The starting design was an antibody Fv set against a Methanocella protein containing a dinitrogenase iron-molybdenum cofactor biosynthesis domain. All structures and effects on binding described here came from computation, not measurement.

Target sequence: MKIGVPIVAPNGMASEVNDHFGMSEYFAILDVEGDSVKGLEVIRDSPSLKEHKTPAQLLAEHGVEVVLAGGIGPHMIEELLDRGIKIFRGAAGTVEQAFEDYKAGMLSRAKSI

Starting design: VH: DVQLQESGPGLVKPSQSLSLTCSVTGYSITDGYFWSWIRQFPGNKLEWMGYISYYGKTRFNPSLKSRFSITRDTSKNQFFLKLNSVTTEDTATYYCTRFNAAPDYFDFWGQGTSVTVSS VL: DIQLTQTTSSLSASLGDRVTISCRASQDIGTLANWYQQKPDGTVKLLIYYDEPFESGVPSRFTASGSGRDYSLAISNLEQEDIATYFCQQSSSHLLTFGGGTKLEIK

The two are predicted to dock like this:
């Protein structure tokens, strides 16, 4: 299973969650098996490219099935949900902390409107 | 470069339907983003009317209720506005725009087309 | 629904001045507002999204800020090309809304 997290800057599992999904230049993609992270990839959302994809397209192309987000707008929530990506809100601190909070059921799942 | 251009009639009679076309160049409307209509009333007020996503889903301003629809022709890279049962209160300049959902903004705008609803 | 109010509909200033255009939301939008410039010919451009210039062509004399429900666009060292109507915009709700606009004139 692959989990996407908007981050401020690359720093592995210690990367800080970006509280503003729409402002995030980087996403951490966790490769998760069971309760364990097996790998971490960082991707960059660069709007300067002519072939620039939306964040939802970019995450879906990398096989992301779940997003852990701090702040995220309703139009992006809907785009992600329409692509079959689940969203959990309230992520904060590091990527590691966000993942632990997700496993503990501490994050709120976003729903379709 | 991405460009949007509105076209359609400048004058429509009350109770008729308004139909406008947005022609897009420099980006495929199926490749990304949300293809939107915004109108500007006399007195400068801007109103978002709705959009059609690159995957074909629509969202509308509830104030327009069932009068408004957006469709597209992906082979021509065009999207369309239809507003039924117009009144003089629908007199405005109509813009087509590209909406990005993250960050949430309208980055490319057409030049606008003036529409008057008058007997 | 989130309403944005720009109480100043018209603002007159001199070349070289610093002006501030205000925008107040009916509730905290959780982010900053976006700002658009509409030139007299009707051309609309995105200036600032949140607190970032949209592109490198946006002069550094344009800055955006906000606190609570109050958002502002500041223009320092006012130039003739800054004659325009300025709009704030929010997307915190599904209904995307704009402020009523502030027309900037050079006296």

Residues are numbered sequentially along each chain. VH supplied most of the interface. Its CDR-H2 faced target E78, E79, D82 and R83, while CDR-H1 reached target H52 and Q57. Target H75 lay among VH Y51, F99 and A101 and VL H94 and L96. The tip of CDR-H3 rested near target F21 and G22, and VL covered target M23. Each mutant was built on, and compared with, the best design so far, called the reference.

## VH Y55R

Predicted binding was weaker with VH Y55R. The CDR-H2 tyrosine had hydrogen-bonded to target D82, whereas arginine lay against it without forming a salt bridge, despite the opposite charges. Neighbouring VH Y54 also lost its hydrogen bond to target E79.

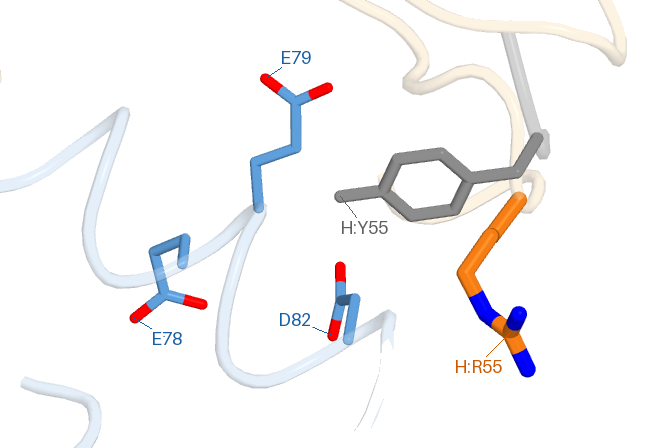
VH Y55R beside target E78, E79 and D82, with the old side chain gray, the new one orange and target residues blue. Throughout, dashed lines are the polar contacts of just the one model drawn; some don't hold up in repeat predictions, and the text doesn't count them.

## VH Y55K

VH Y55K left predicted binding about the same, and the reference was retained. Lysine also touched target D82 without a salt bridge and gave up the same hydrogen bonds, so those losses alone did not explain the arginine result. A new bond from VH Y33 to the target K50 backbone may have compensated.

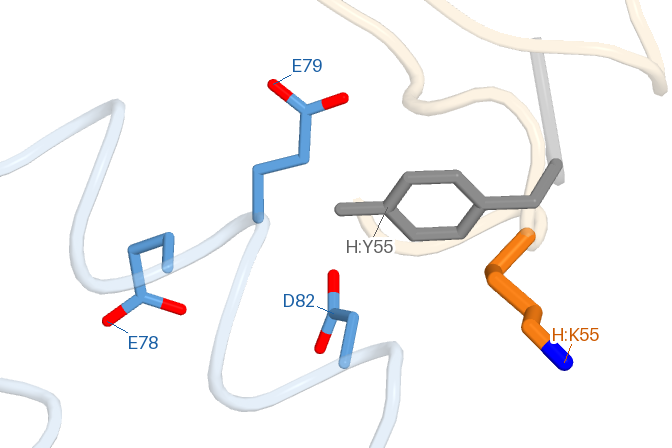
VH Y55K with target E78, E79 and D82.

## VH Y54L and F99L

Together, VH Y54L and F99L were expected to hurt severely, and the mutant could not be placed reliably on the target. Leucine could not reproduce the hydrogen bonds from VH Y54 to target E79 and R83, and the ring of VH F99 had lain against target H75. Either loss could have contributed.

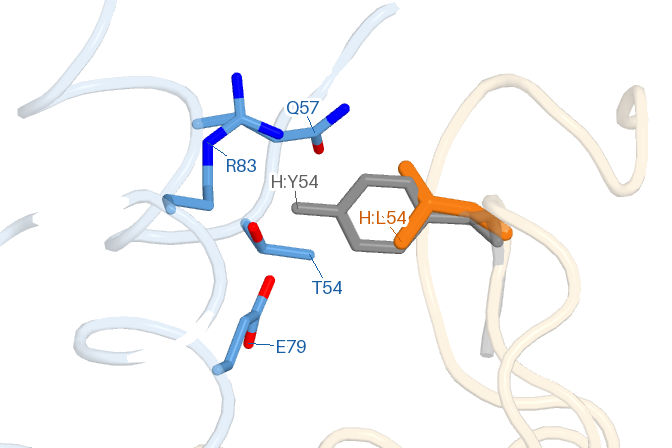
VH Y54L, overlaid on the earlier design's pose, with target T54, Q57, E79 and R83.

## VH G32P and Y54R

Combining VH G32P with Y54R made predicted binding much weaker and left the binding position uncertain. Proline may have constrained CDR-H1 where glycine had skirted target T54 and Q57. Arginine, though complementary to target E79, would have brought positive charge close to target R83.

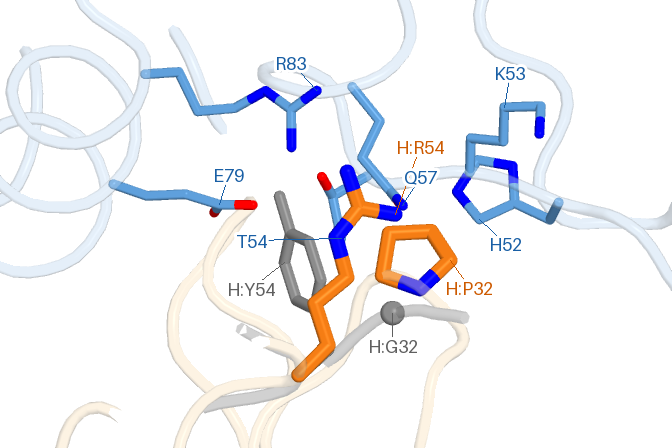
VH G32P and Y54R, overlaid on the earlier design's pose, with target H52, K53, T54, Q57, E79 and R83.

## VH Y51D and K57N

The CDR-H2 pair VH Y51D and K57N was expected to hurt greatly, and no dependable complex emerged. The tyrosine had hydrogen-bonded to target H75, and the lysine had formed salt bridges with target E78 and D82. Removing a positive charge and adding a negative one probably suited this acidic surface poorly.

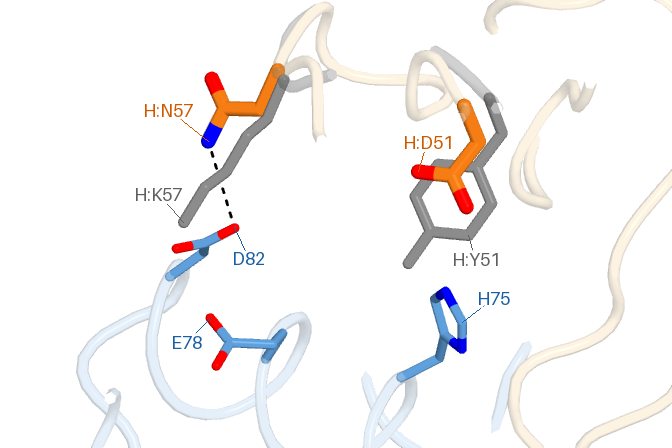
VH Y51D and K57N with target H75, E78 and D82.

## VH D31L and VL L96S

Predicted binding was far weaker with VH D31L and VL L96S. The backbone of VH residue 31 kept its hydrogen bond to target Q57, but the small VL serine no longer reached target H75. VH Y51 and the VL H94 backbone also lost their bonds to that histidine, suggesting that its surroundings had loosened.

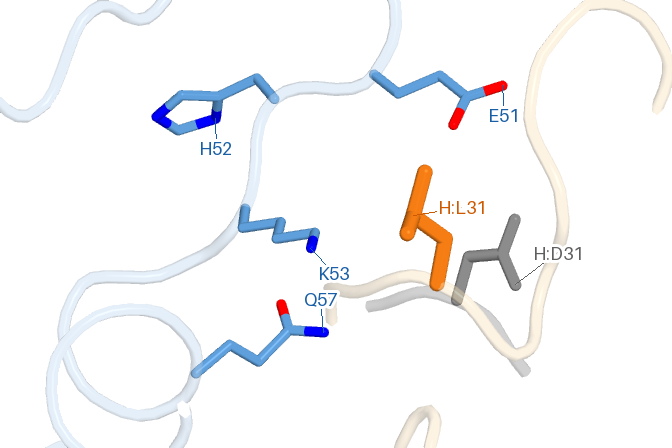
VH D31L with target E51, H52, K53 and Q57.

## VH A102D

VH A102D strengthened predicted binding and became the reference. At the tip of CDR-H3, alanine had made nonpolar contacts with target F21, P55 and M76. Aspartate hydrogen-bonded to the backbone of target G22 and G73 and nestled against I72 and M76. Glycines leave backbone amides accessible to a short carboxylate, which probably outweighed the lost salt bridge between VH K57 and target E78.

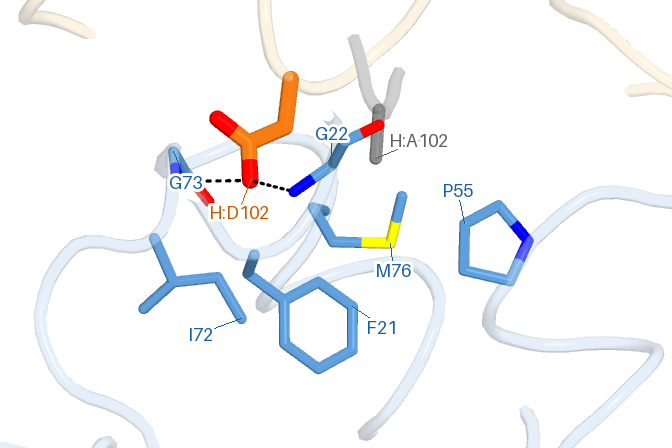
VH A102D with target F21, G22, P55, I72, G73 and M76.

## VH Y55Q and VL L96D

VH Y55Q with VL L96D was expected to hurt. Glutamine only grazed target D82, losing the tyrosine's hydrogen bond, and the VL aspartate did not keep the leucine's contact with target H75. VH Y54 also lost hydrogen bonds to target T54 and E79, so the cost may have been spread across both regions.

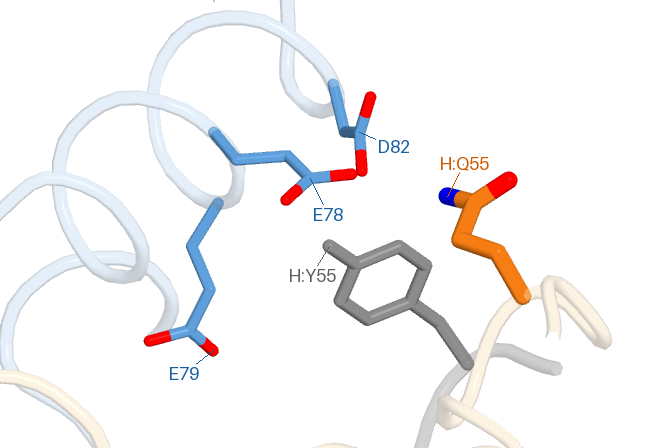
VH Y55Q with target E78, E79 and D82.

## VH F34V and D104S

Much weaker binding was predicted for VH F34V with D104S. Valine fell short of target E79, against which the CDR-H1 phenylalanine had rested. VH D104 had made little target contact, but VH D102 now slipped from target I72 and G73, so an indirect effect on CDR-H3 was also possible.

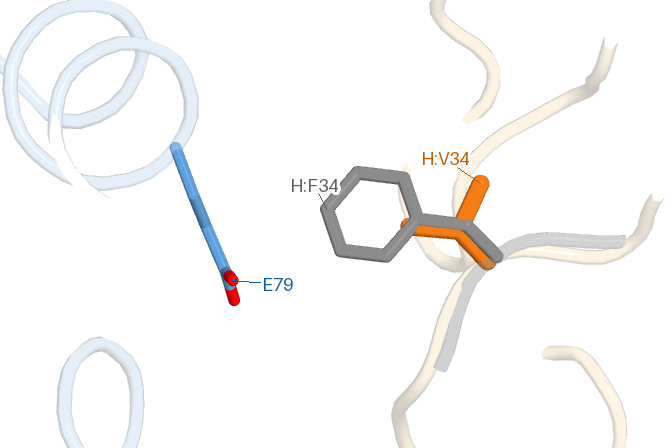
VH F34V with target E79.

## VH R59Y and D102Y

Introducing VH R59Y and D102Y weakened predicted binding sharply. VH Y59 offered target E78 a neutral hydrogen bond in place of a salt bridge. VH Y102 spread across target F21, T54, P55 and M76 and bonded to E79, but lacked the aspartate's bonds to the target glycines. Broader contact apparently could not replace the charged interactions.

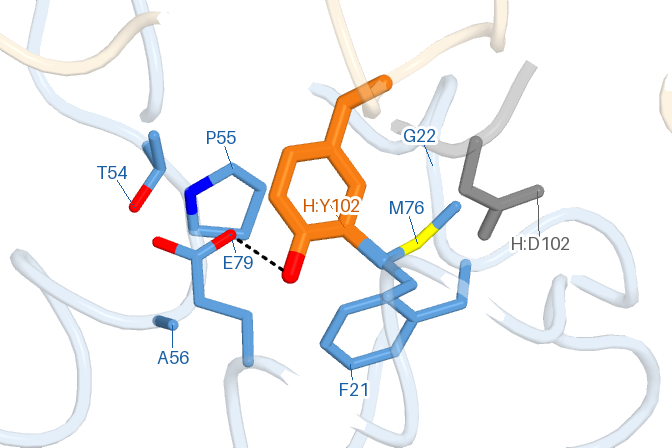
VH D102Y with target F21, G22, T54, P55, A56, M76 and E79.

## VH F99L

On its own, VH F99L was expected to hurt. Leucine lost the phenylalanine's contact with target H75, and VL H94 lost a hydrogen bond to target E78. Hydrophobicity alone seemed insufficient at this CDR-H3 position, perhaps because the ring's reach and flat face were needed.

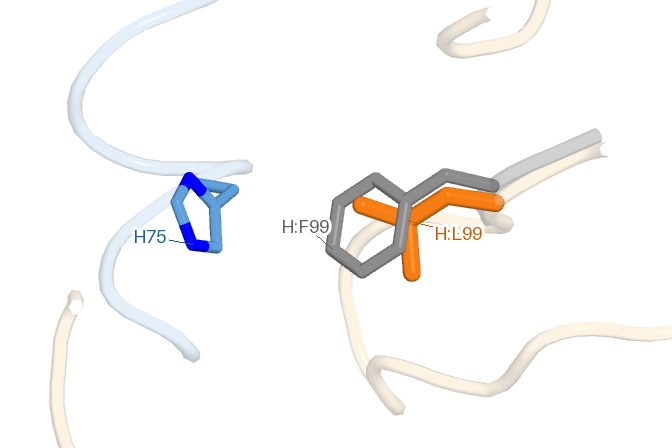
VH F99L with target H75.

## VH Y27T and VL S93A

Predicted binding was stronger with VH Y27T and VL S93A, and both were carried forward. Threonine gave up the tyrosine's hydrogen bond to the target H52 backbone, but the VH G32 backbone now bonded to H52, and VH D31 met target E51. The VL alanine, like the serine, stayed at the fringe of target P74. CDR-H1 may have settled more favourably, although neither substitution was tested alone.

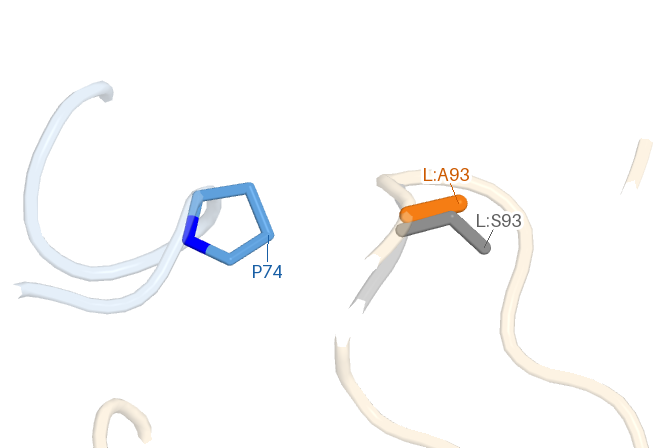
VL S93A with target P74.

## VH G32S and Y54Q

The mutant carrying VH G32S and Y54Q had much weaker predicted binding. Serine touched target H52 but lacked the glycine's backbone hydrogen bonds. Glutamine kept a bond to target E79 while losing those to T54 and R83, along with the ring's packing. VH Y55 also left target D82, suggesting a wider disturbance of CDR-H2.

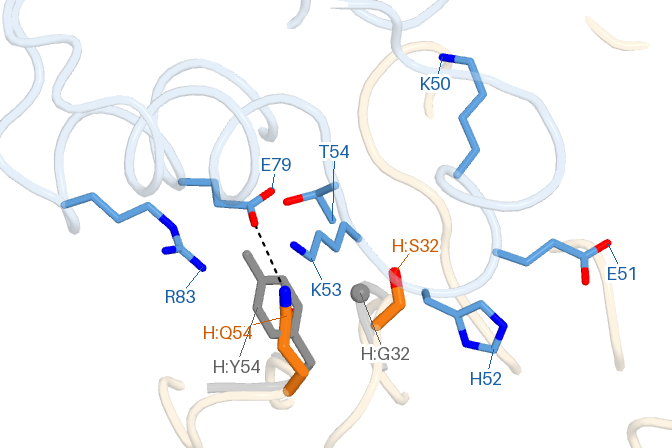
VH G32S and Y54Q with target K50, E51, H52, K53, T54, E79 and R83.

## VH G32R and F34Y

VH G32R with F34Y was expected to help, and this mutant became the reference. In place of the glycine's bonds to target H52, arginine extended along target E51 to T54 and hydrogen-bonded to the backbone of K50 and K53, an interaction suited to its guanidinium group. The tyrosine's added hydroxyl turned a simple contact with target E79 into a hydrogen bond. Either gain, or both, could have accounted for the result.

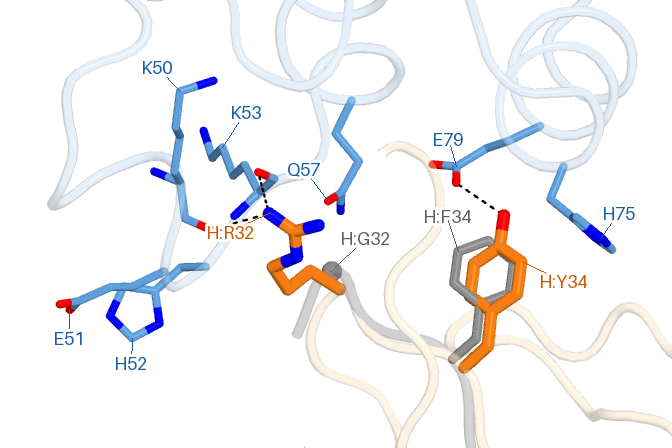
VH G32R and F34Y with target K50, E51, H52, K53, Q57, H75 and E79.

## VH R32L and F99Y

With VH R32L and F99Y, predicted binding became far weaker. Leucine still lay along target H52, K53 and T54 but could not make the arginine's hydrogen bonds. VH Y99 kept the ring contact with target H75, yet VL H94 lost bonds to target H75 and E78, possibly because the new hydroxyl crowded the site.

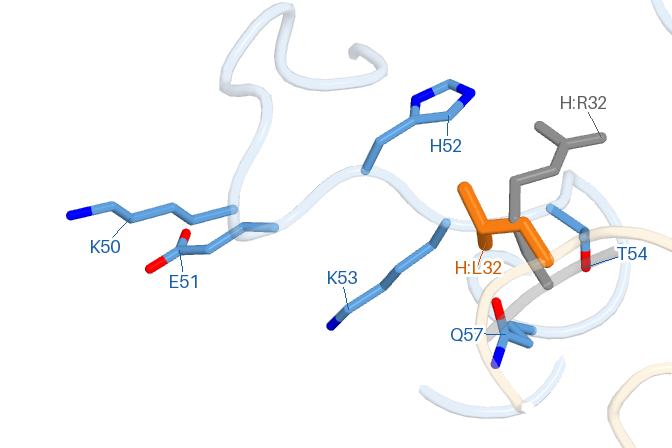
VH R32L with target K50, E51, H52, K53, T54 and Q57.

## VL A93H and L96N

The CDR-L3 substitutions VL A93H and L96N were expected to hurt considerably. Histidine remained marginal to target P74, and asparagine lost the leucine's by now light contact with target H75. These small local changes did not readily explain the outcome, though farther away VH R32 lost its bond to the target K53 backbone.

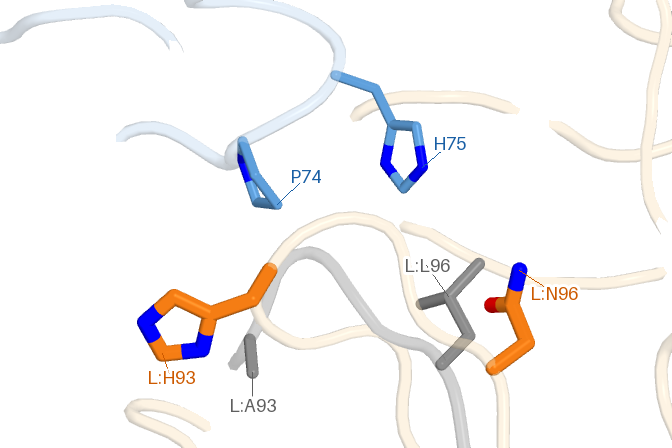
VL A93H and L96N with target P74 and H75.

## VH Y51T and VL S92Y

Pairing VH Y51T with VL S92Y gave weaker predicted binding. Threonine lost both the tyrosine's packing and its hydrogen bond to target H75, presumably for lack of reach, and VL H94 also stopped bonding to that histidine. The larger VL Y92 only brushed target P74, as serine had.

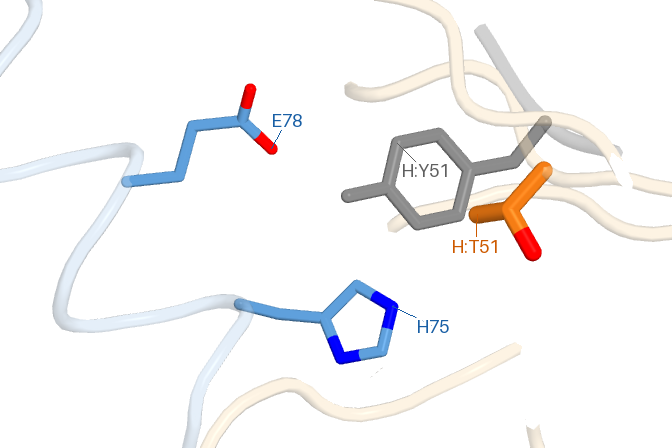
VH Y51T with target H75 and E78.

## VH D102R

VH D102R made predicted binding far weaker, with no trustworthy placement on the target. The aspartate had fitted against the backbone of target G22 and G73. Arginine was probably too long for that space and, as a hydrogen-bond donor, ill-suited to backbone amides.

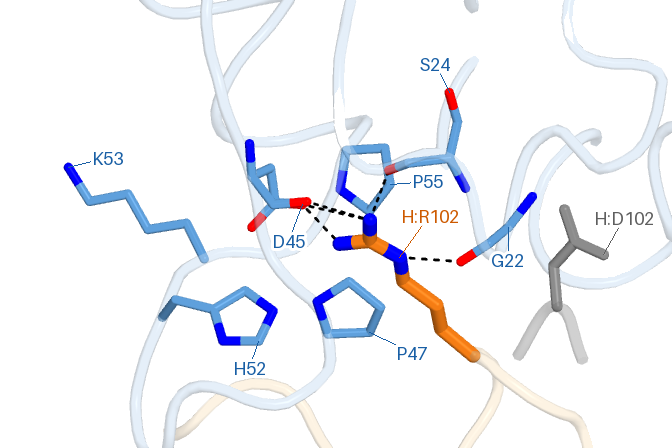
VH D102R with target G22, S24, D45, P47, H52, K53 and P55.

## What the predictions favoured

The best design carried VH Y27T, G32R, F34Y and A102D with VL S93A. Its interface was modelled with confidence, and its predicted binding was much stronger than that of the start.

Final design: VH: DVQLQESGPGLVKPSQSLSLTCSVTGTSITDRYYWSWIRQFPGNKLEWMGYISYYGKTRFNPSLKSRFSITRDTSKNQFFLKLNSVTTEDTATYYCTRFNADPDYFDFWGQGTSVTVSS VL: DIQLTQTTSSLSASLGDRVTISCRASQDIGTLANWYQQKPDGTVKLLIYYDEPFESGVPSRFTASGSGRDYSLAISNLEQEDIATYFCQQSSAHLLTFGGGTKLEIK

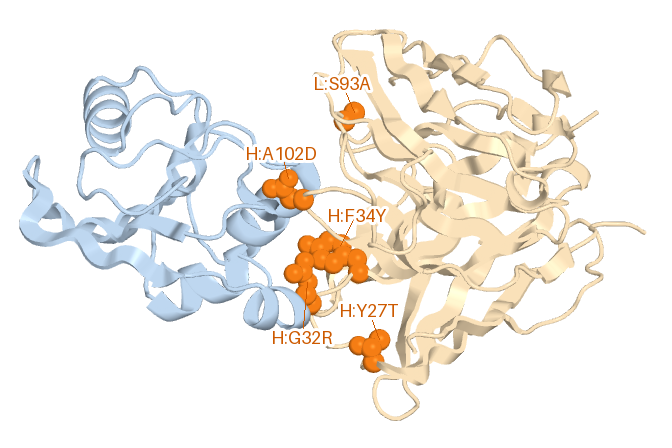
The final complex, with the target pale blue, the binder pale orange and side chains differing from the start as orange spheres.

The predictions favoured a short carboxylate at VH 102 against the backbone of target G22 and G73, the only gain traced to a single substitution. Around target H75 they favoured close enclosure by VH Y51 and F99 and VL H94 and L96, with the VH F99 ring shown to matter on its own.

Evidence elsewhere came mostly from paired substitutions. Target E78 and D82 appeared to suit the positive charges of VH K57 and R59, target E79 the tyrosines at VH 34 and 54, and the backbone of target K50 and K53 a long hydrogen-bond donor such as VH R32. The predictions argued against further positive charge at VH 55, which brought no gain, against bulky or basic residues at VH 102, and against shortening the side chains that surrounded target H75 and E79.